The target is a predicted N-acyltransferase of the GNAT family from Eubacteriales, possibly a single domain of the protein. Its site spans several strands, a helix and nearby loops, and mixes aromatic side chains with many acidic ones.

Target sequence: MFEFKITDTATDDSKFIRFTVFCDEQGVQKSHEIDELDDNKEAKHIVMYDNGKPIATSRFYKEHGDTWHAGRIAVLKEYRGTGCGRKVLEKAEEEMKKLGAKESFISAQTQAQGFYEALGYKAYGDVYPEEDIPHIAMKKEL

Starting sequence of the 69-residue minibinder: MSVEARMSEPEFFQFLRIMRRLRSRYMAELERRGIRGREMARILLRILRGRYSRRMRRLMEEYLEEEFQ

Predicted starting complex, target first:
């Protein structure tokens, strides 16, 4: 059974998933992965559980105007390809919509562009580096 | 025309993320050490080296130099 928990700060469970995926697997420095949005209560943090096991996470916050930013989307390796990434992102979209969002923005790694396109996001603008990883801006009307 | 007005939307959102990080991680500590003005801008620009495009770095340079006179 899948369950979601939403918090005003990053939890040990959300950080565990993010460190596993972004730091251990992708090589991001831990000090760059954690930021002020993890404890300043401006963002909402989502963890998806499978029978109590934390398996996926996302984070969202108000970017500017009616545009909200979803990010830090991560799924443990053994759960990839089973729809968990879609579910945890769709949960974020539902929650930001309840809070007044009209548009969801993602600064997507280019290797993940296809995943977001399948979920209704459209790429725009040029590829740009962030943390030395190529990114593309993507957005979706909610 | 301000620096912000010359940014595309993705550049502006990236700029907002950069400024949030600089304020939270560096500026408070540097201010406690008495660092201000152009010295603050110089240090912040060094922190940004190697992480962003040349265009974003130029936009940040213009913004920070104006902001910290």

All structures and changes in binding described here come from computation, and none has been measured. Each round edits the parent sequence, meaning the best design up to that point.

## Round 1

Arg17Met and Ser24Asn alter the binder's second helix, where Arg17 lies against target His69 and forms a salt bridge with Glu130, and Ser24 touches target Glu36. Swap in these edits and the design ends up a far weaker predicted binder. No reliable complex emerges. Losing a positive charge beside Glu130 may be responsible, although Asn24 could contribute.

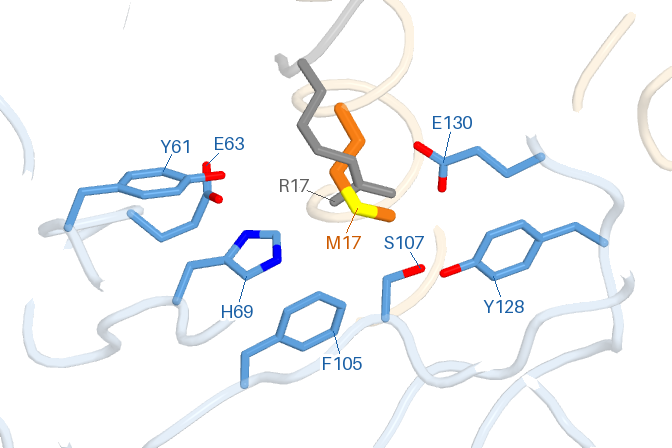
Arg17Met is shown with the old side chain gray, the new one orange, and target Tyr61, Glu63, His69, Phe105, Ser107, Tyr128 and Glu130 blue. These views use one predicted model apiece and draw its polar contacts as dashes; the text goes by what most predictions agree on, which may be fewer bonds.

## Round 2

Glu9Ile accompanies Arg17Lys, which shortens the partner of target Glu130. Binder Glu9 hydrogen-bonds to target Tyr124 and pairs with Lys139, close to the like-charged Glu103. If these edits are introduced, binding is expected to weaken greatly. The variant cannot be placed with confidence. Lysine keeps the charge, so arginine's shape, the Glu9 contacts or both probably matter.

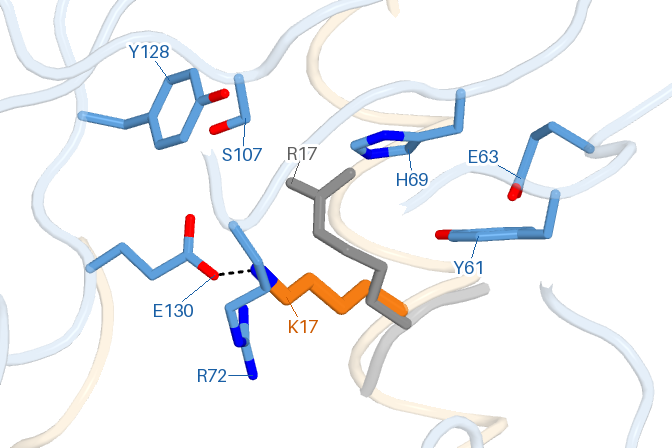
Arg17Lys is shown among target residues including His69, Ser107 and Glu130.

## Round 3

The edits are Gln14Leu and Met19Arg. Binder Gln14 rests on target Tyr128 and hydrogen-bonds to the Pro129 backbone, while Met19 has no consistent partner. With these edits, the complex is predicted to form far more readily, and both enter the parent sequence.

Leu14 lies against target Tyr128 and Glu130, and Arg19 makes no lasting contact. Binder Arg21 gains a salt bridge to target Glu130 and contact with Glu131, although binder Glu9, Ser24 and Arg25 give up some contacts. Leucine plausibly suits the tyrosine ring better than a polar amide does, but the edits are not tested separately.

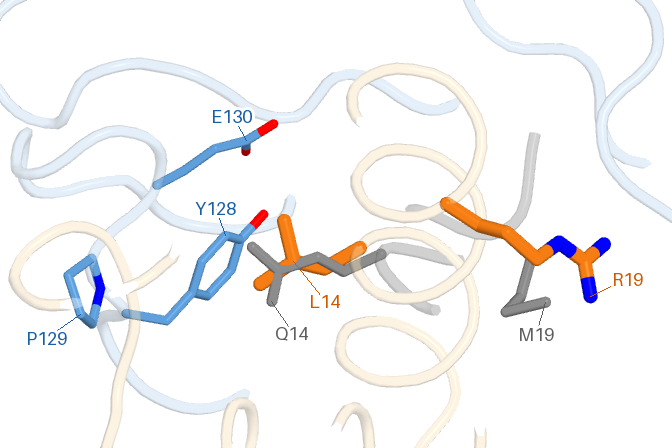
Gln14Leu and Met19Arg are shown with target Tyr128, Pro129 and Glu130.

## Round 4

Arg17Glu is paired with Arg25Met. In the parent sequence, Arg17 hydrogen-bonds to target Ser107 besides meeting His69 and Glu130, while Arg25 touches target His32 and forms a salt bridge with Glu131. This form of the binder is modelled to grip the target far less tightly. Its position is uncertain, but removing positive charges and setting an acid beside Glu130 probably suits this acidic surface poorly.

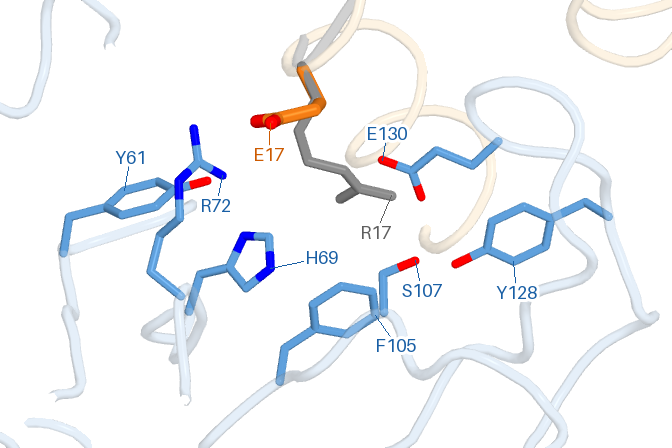
Arg17Glu is overlaid on the earlier pose, with target residues including His69, Ser107 and Glu130.

## Round 5

Ser8Asn changes a binder loop residue with no regular target contact, and Leu14Gln replaces the leucine lying on target Tyr128 and Glu130. For this variant, predicted affinity falls sharply relative to the parent sequence. Gln14 keeps Tyr128 and recovers its bond to the Pro129 backbone but loses Glu130, and binder Tyr26 leaves target His32. Since Arg19 remains, this points to Leu14 as the useful edit of round 3, provided Asn8 is harmless.

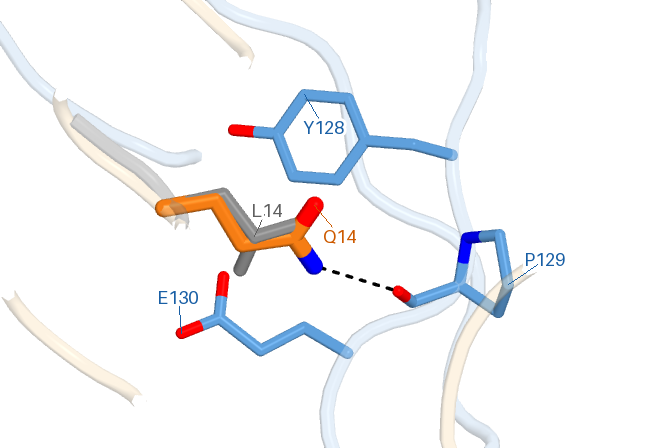
Leu14Gln is shown with target Tyr128, Pro129 and Glu130.

## Round 6

Arg25Thr and Arg51Tyr each replace a salt-bridge partner of target Glu131. Binder Arg51, in a loop, also bonds backbone to backbone with Glu131 and Asp132. The substitutions greatly reduce computed affinity. Tyr51 keeps the backbone bonds and touches target His32 and Glu131, but Thr25 has no stable partner and binder Arg21 loses Glu130 and Glu131. New contacts elsewhere, including a bridge from binder Arg20 to target Glu36, apparently cannot replace charge pairing with the acidic loop.

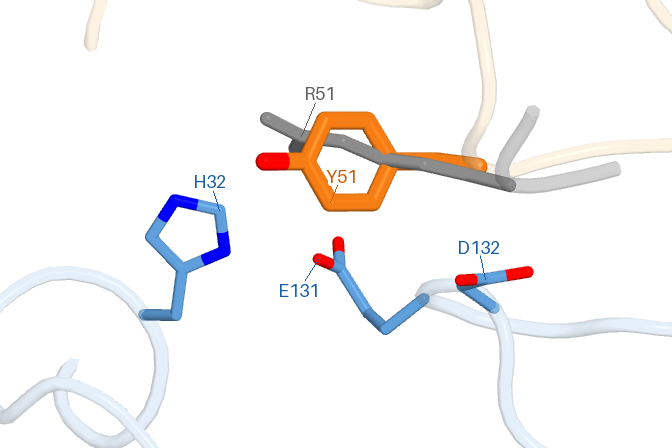
Arg51Tyr is shown with target His32, Glu131 and Asp132.

## Round 7

Glu9Tyr and Arg17Tyr put rings where the binder bonds to target Tyr124 and to Ser107 and Glu130, respectively. Swap them in and the design is expected to be a much weaker binder. No dependable pose is found. Tyrosine cannot reproduce the Arg17 salt bridge, which may explain part of the loss.

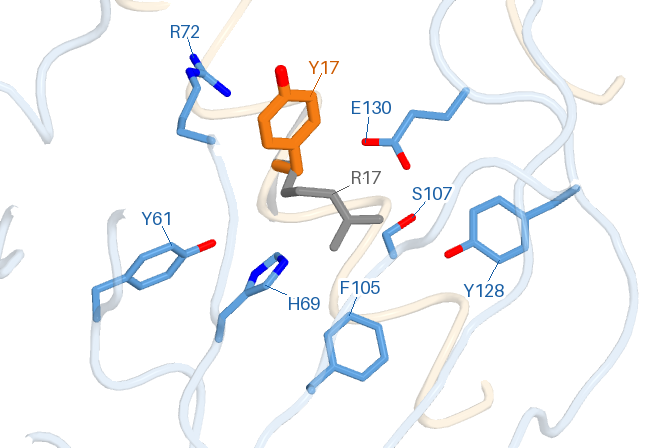
Arg17Tyr is overlaid on the earlier pose, with target residues including His69, Ser107 and Glu130.

## Round 8

Glu9Arg reverses a binder charge near target Glu103 and Tyr124, and Tyr26Lys replaces a ring resting on target His32. If both are introduced, predicted binding weakens greatly. The arrangement of the complex is unresolved, so contacts offer no explanation. Added positive charge is apparently not sufficient, even at an acidic site.

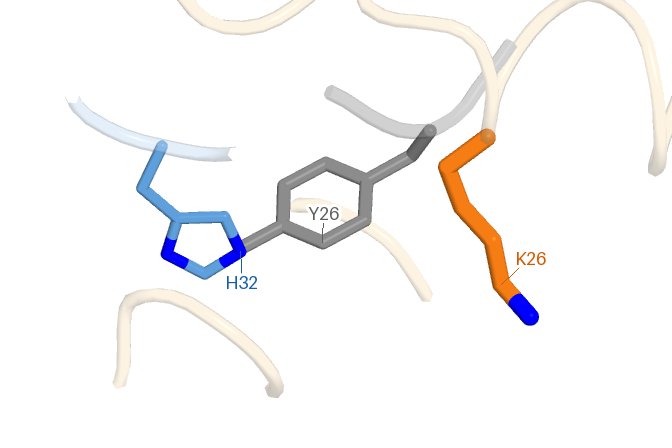
Tyr26Lys is overlaid on the earlier pose beside target His32.

## Round 9

Pro10Asp and Arg25Tyr affect the second helix, where Pro10 sits against target Tyr124 and Ala137, and Arg25 meets target His32 and Glu131. With these edits, the complex is computed to form far less readily. Its geometry is unreliable. A carboxylate in proline's largely nonpolar setting and the missing Glu131 salt bridge are both plausible costs.

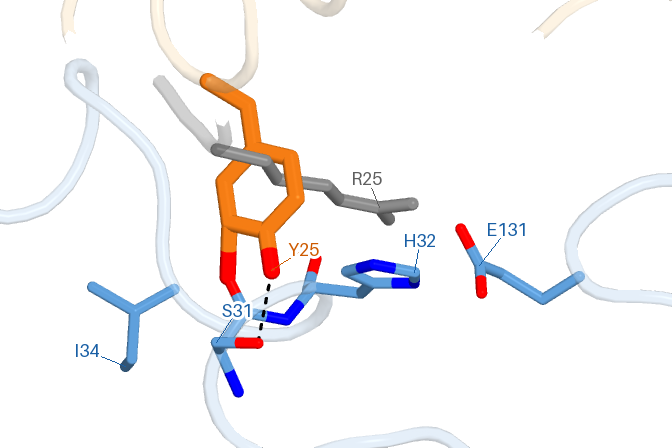
Arg25Tyr is shown with target Ser31, His32, Ile34 and Glu131.

## Round 10

Phe12Tyr adds a hydroxyl to the binder ring touching target His64, and Arg25Glu reverses the charge paired with target Glu131. This form is predicted to grip the target much less tightly. It adopts no well-defined pose. Repulsion between Glu25 and Glu131 is a likely cause, though the hydroxyl's effect is unknown.

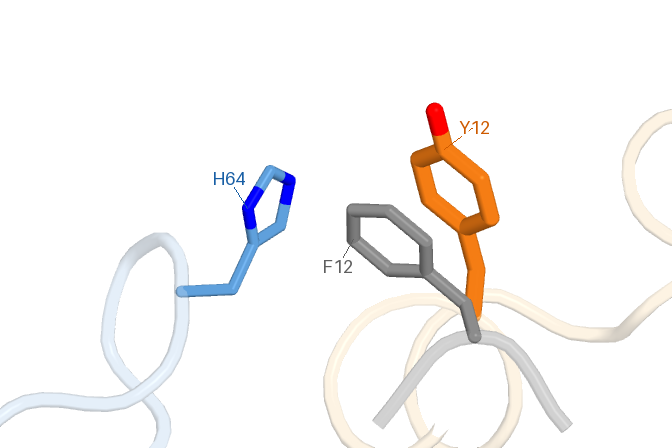
Phe12Tyr is overlaid on the earlier pose beside target His64.

## Round 11

Leu14Ala trims the side chain on target Tyr128 and Glu130, while Arg20Glu replaces one lying along target Glu36 and Leu37. For this variant, modelled affinity falls far below that of the parent sequence. No trustworthy placement is obtained. Alanine probably covers too little surface, and Glu20 may be repelled by Glu36.

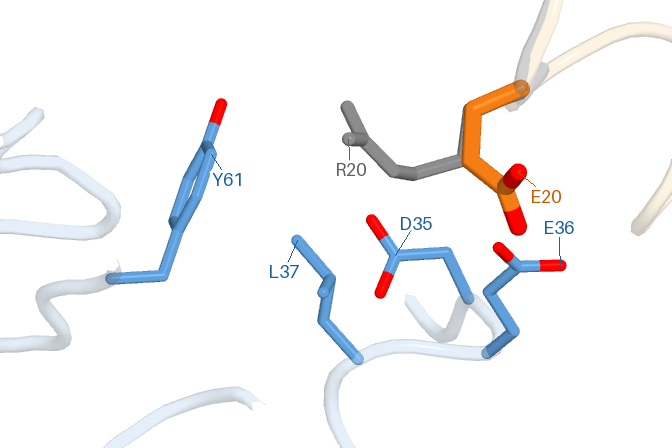
Arg20Glu is overlaid on the earlier pose with target Asp35, Glu36, Leu37 and Tyr61.

## Round 12

Tyr26Phe removes the hydroxyl from the ring against target His32, and Gly50Lys changes a binder loop residue that grazes target Asp132. The substitutions reduce predicted affinity. Phe26 only brushes His32, Lys50 forms no salt bridge with Asp132, and binder Glu9 regains packing against target Tyr124. Looser contact with His32 or the loss of glycine's backbone freedom could account for the decline.

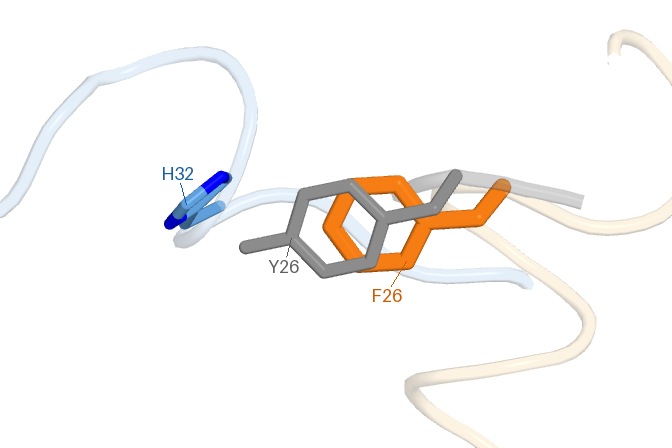
Tyr26Phe is shown beside target His32.

## Round 13

Leu14Tyr enlarges the residue on target Tyr128 and Glu130, and Arg25Gln neutralizes a partner of target Glu131. Swap in this pair and the design ends up a far weaker binder in the prediction. New contacts cannot be assigned reliably. Tyrosine may be too bulky here, and glutamine cannot form a salt bridge.

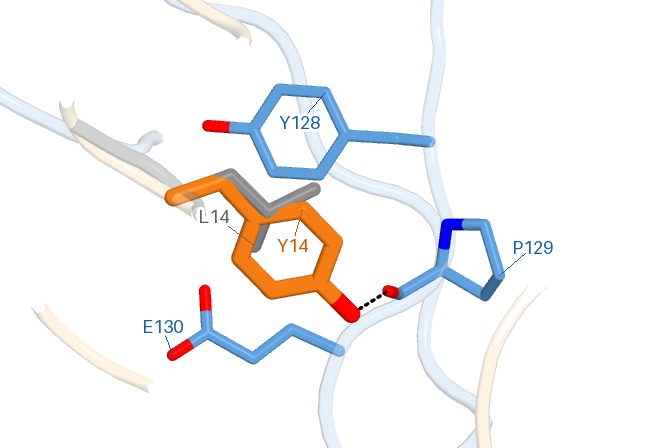
Leu14Tyr is shown with target Tyr128, Pro129 and Glu130.

## Round 14

Phe12Tyr is combined with Phe13Ala. Binder Phe12 touches target His64, while Phe13 nestles among target Glu63, His64, Thr67 and Phe105. If these edits are introduced, binding is expected to weaken sharply. No convincing complex results. Removing the Phe13 ring probably leaves a gap against the target's strands, although Tyr12 may share the blame.

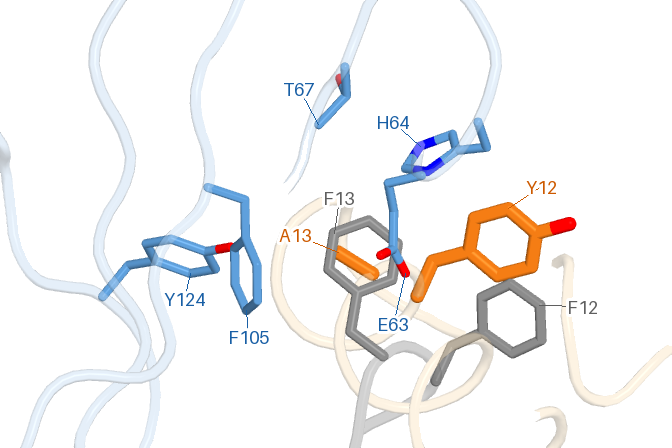
Phe13Ala and Phe12Tyr are shown with target Glu63, His64, Thr67, Phe105 and Tyr124.

## Round 15

Glu4Lys changes a residue in the binder's first helix that lacks a regular partner, and Tyr26Lys removes the ring on target His32. With these edits, the modelled complex forms far less readily. Lys4 merely grazes target His64, and Lys26 holds no contact. Binder Arg17 gains a bridge to target Glu63 but loses Ser107, and binder Arg21 loses target Glu130. The Tyr26 ring may help position the helix, though either edit could cause these shifts.

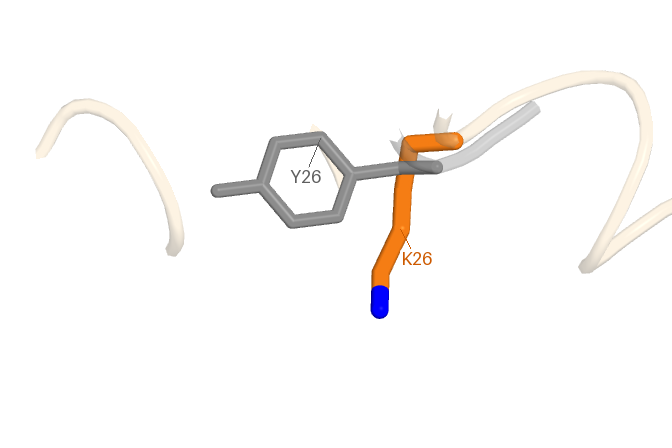
Tyr26Lys is shown with the old binder overlaid on the new pose and no target residue near enough to draw.

## Round 16

The edits are Leu16Lys and Arg51Lys. Binder Leu16 scarcely reaches target Glu63, while Arg51 has a salt bridge to target Glu131 and backbone bonds to Glu131 and Asp132. This form is predicted to grip the target more tightly, and both edits join the parent sequence.

Lys16 forms a salt bridge with Glu63 and hydrogen-bonds to its backbone. Lys51 loses the salt bridge but retains the backbone bonds and still lies against Glu131. The new pairing at position 16 is the likelier source of the gain, though it is not tested alone.

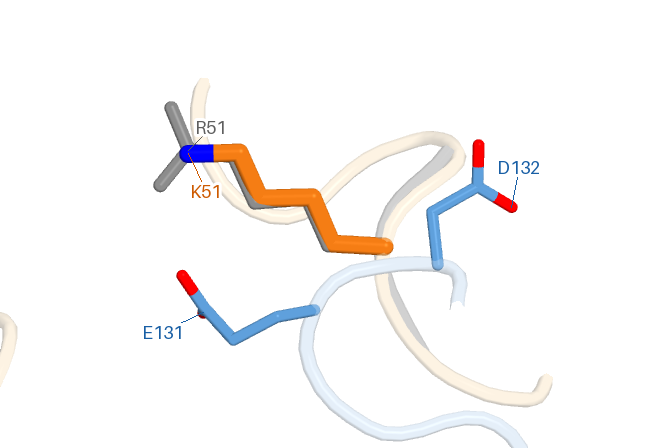
Arg51Lys is shown with target Glu131 and Asp132.

## Round 17

Glu31Arg and Arg46Glu reverse charges in the binder's second and third helices, at positions without persistent target contact. The substitutions are roughly neutral with respect to predicted affinity and are not carried forward. Neither new residue engages the target and the net charge is unchanged, which probably explains the tolerance.

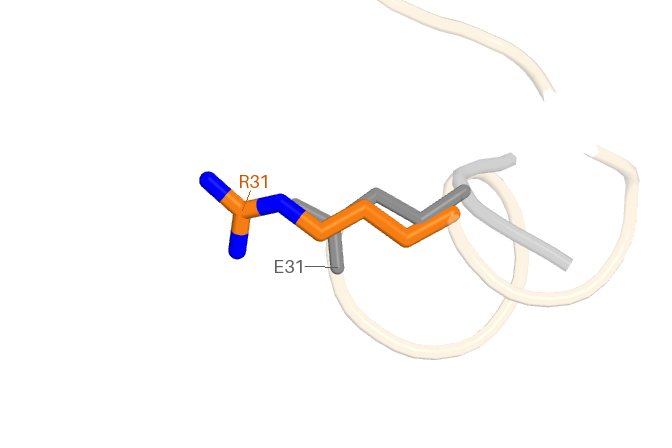
Glu31Arg is shown with no target residue near enough to draw.

## Round 18

Arg17Lys changes the residue meeting target His69, Ser107 and Glu130, and Ser53Pro alters a binder loop residue on target Pro129. For this variant, computed affinity falls relative to the parent sequence. Pro53 still touches Pro129, while Lys17 keeps the Glu130 bridge but loses His69 and Ser107. Binder Phe12, Arg21 and Tyr52 gain contacts without offsetting the decline. Arginine's broad guanidinium group seems to supply more than charge, although proline may also constrain the loop.

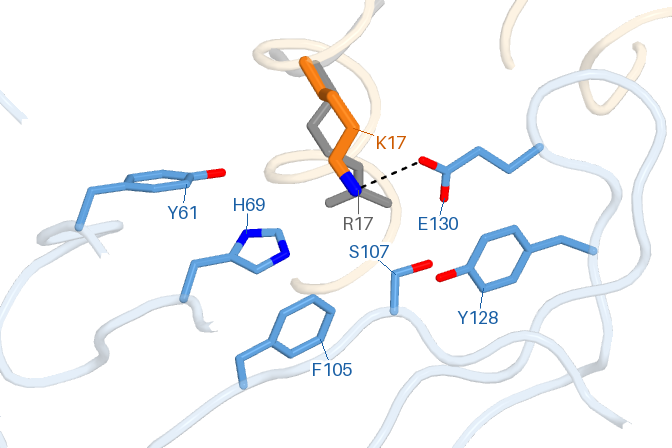
Arg17Lys is shown with target Tyr61, His69, Phe105, Ser107, Tyr128 and Glu130.

## Final design and target preferences

The best design is that of round 16. It carries Gln14Leu, Leu16Lys, Met19Arg and Arg51Lys and is predicted to bind far better than the start, with a confidently modelled interface.

Final sequence: MSVEARMSEPEFFLFKRIRRRLRSRYMAELERRGIRGREMARILLRILRGKYSRRMRRLMEEYLEEEFQ

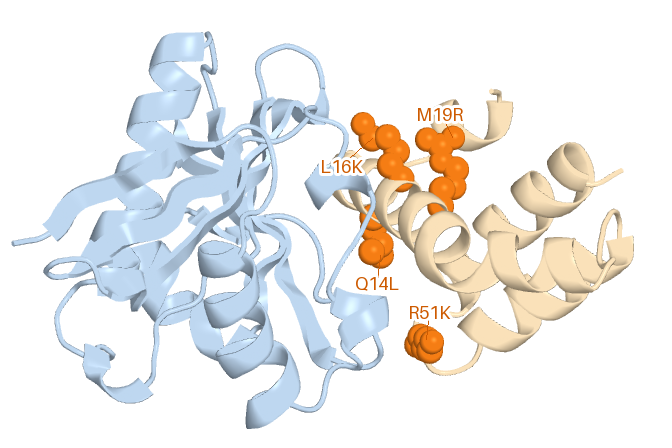
The final complex is shown with the target pale blue, the binder pale orange and side chains that differ from the start as orange spheres.

The predictions favor a helix that sets nonpolar side chains against the target's rings and basic ones against its acids. Because edits come in pairs, the preference at each position is an inference. For packing, they favor binder Pro10 on target Tyr124 and Ala137, the Phe13 ring on Thr67 and Phe105, the medium-sized Leu14 on Tyr128, and Tyr26 on His32.

For charge pairing, they favor arginine at binder position 17, reaching target His69, Ser107 and Glu130, arginine at 25 for Glu131, and lysine at 16 for Glu63. Binder Arg21 adds a bridge to target Glu130, Arg23 pairs with target Glu36, and Arg20 lies along target Glu36 and Leu37. Binder Glu9 hydrogen-bonds to target Tyr124, and every variant replacing it fares worse despite the nearby target Glu103. Binder loop residues 51 to 53 hold target Pro129 to Asp132, partly through backbone bonds, with either lysine or arginine accepted at 51.

The predictions disfavor acids at binder positions 10, 17, 20 and 25, neutral residues at 17 or 25, and even lysine at 17. They also argue against removing the rings at 13 or 26 and against a small, polar or bulky residue at 14. Extra positive charge appears most useful where it can reach a specific acidic partner.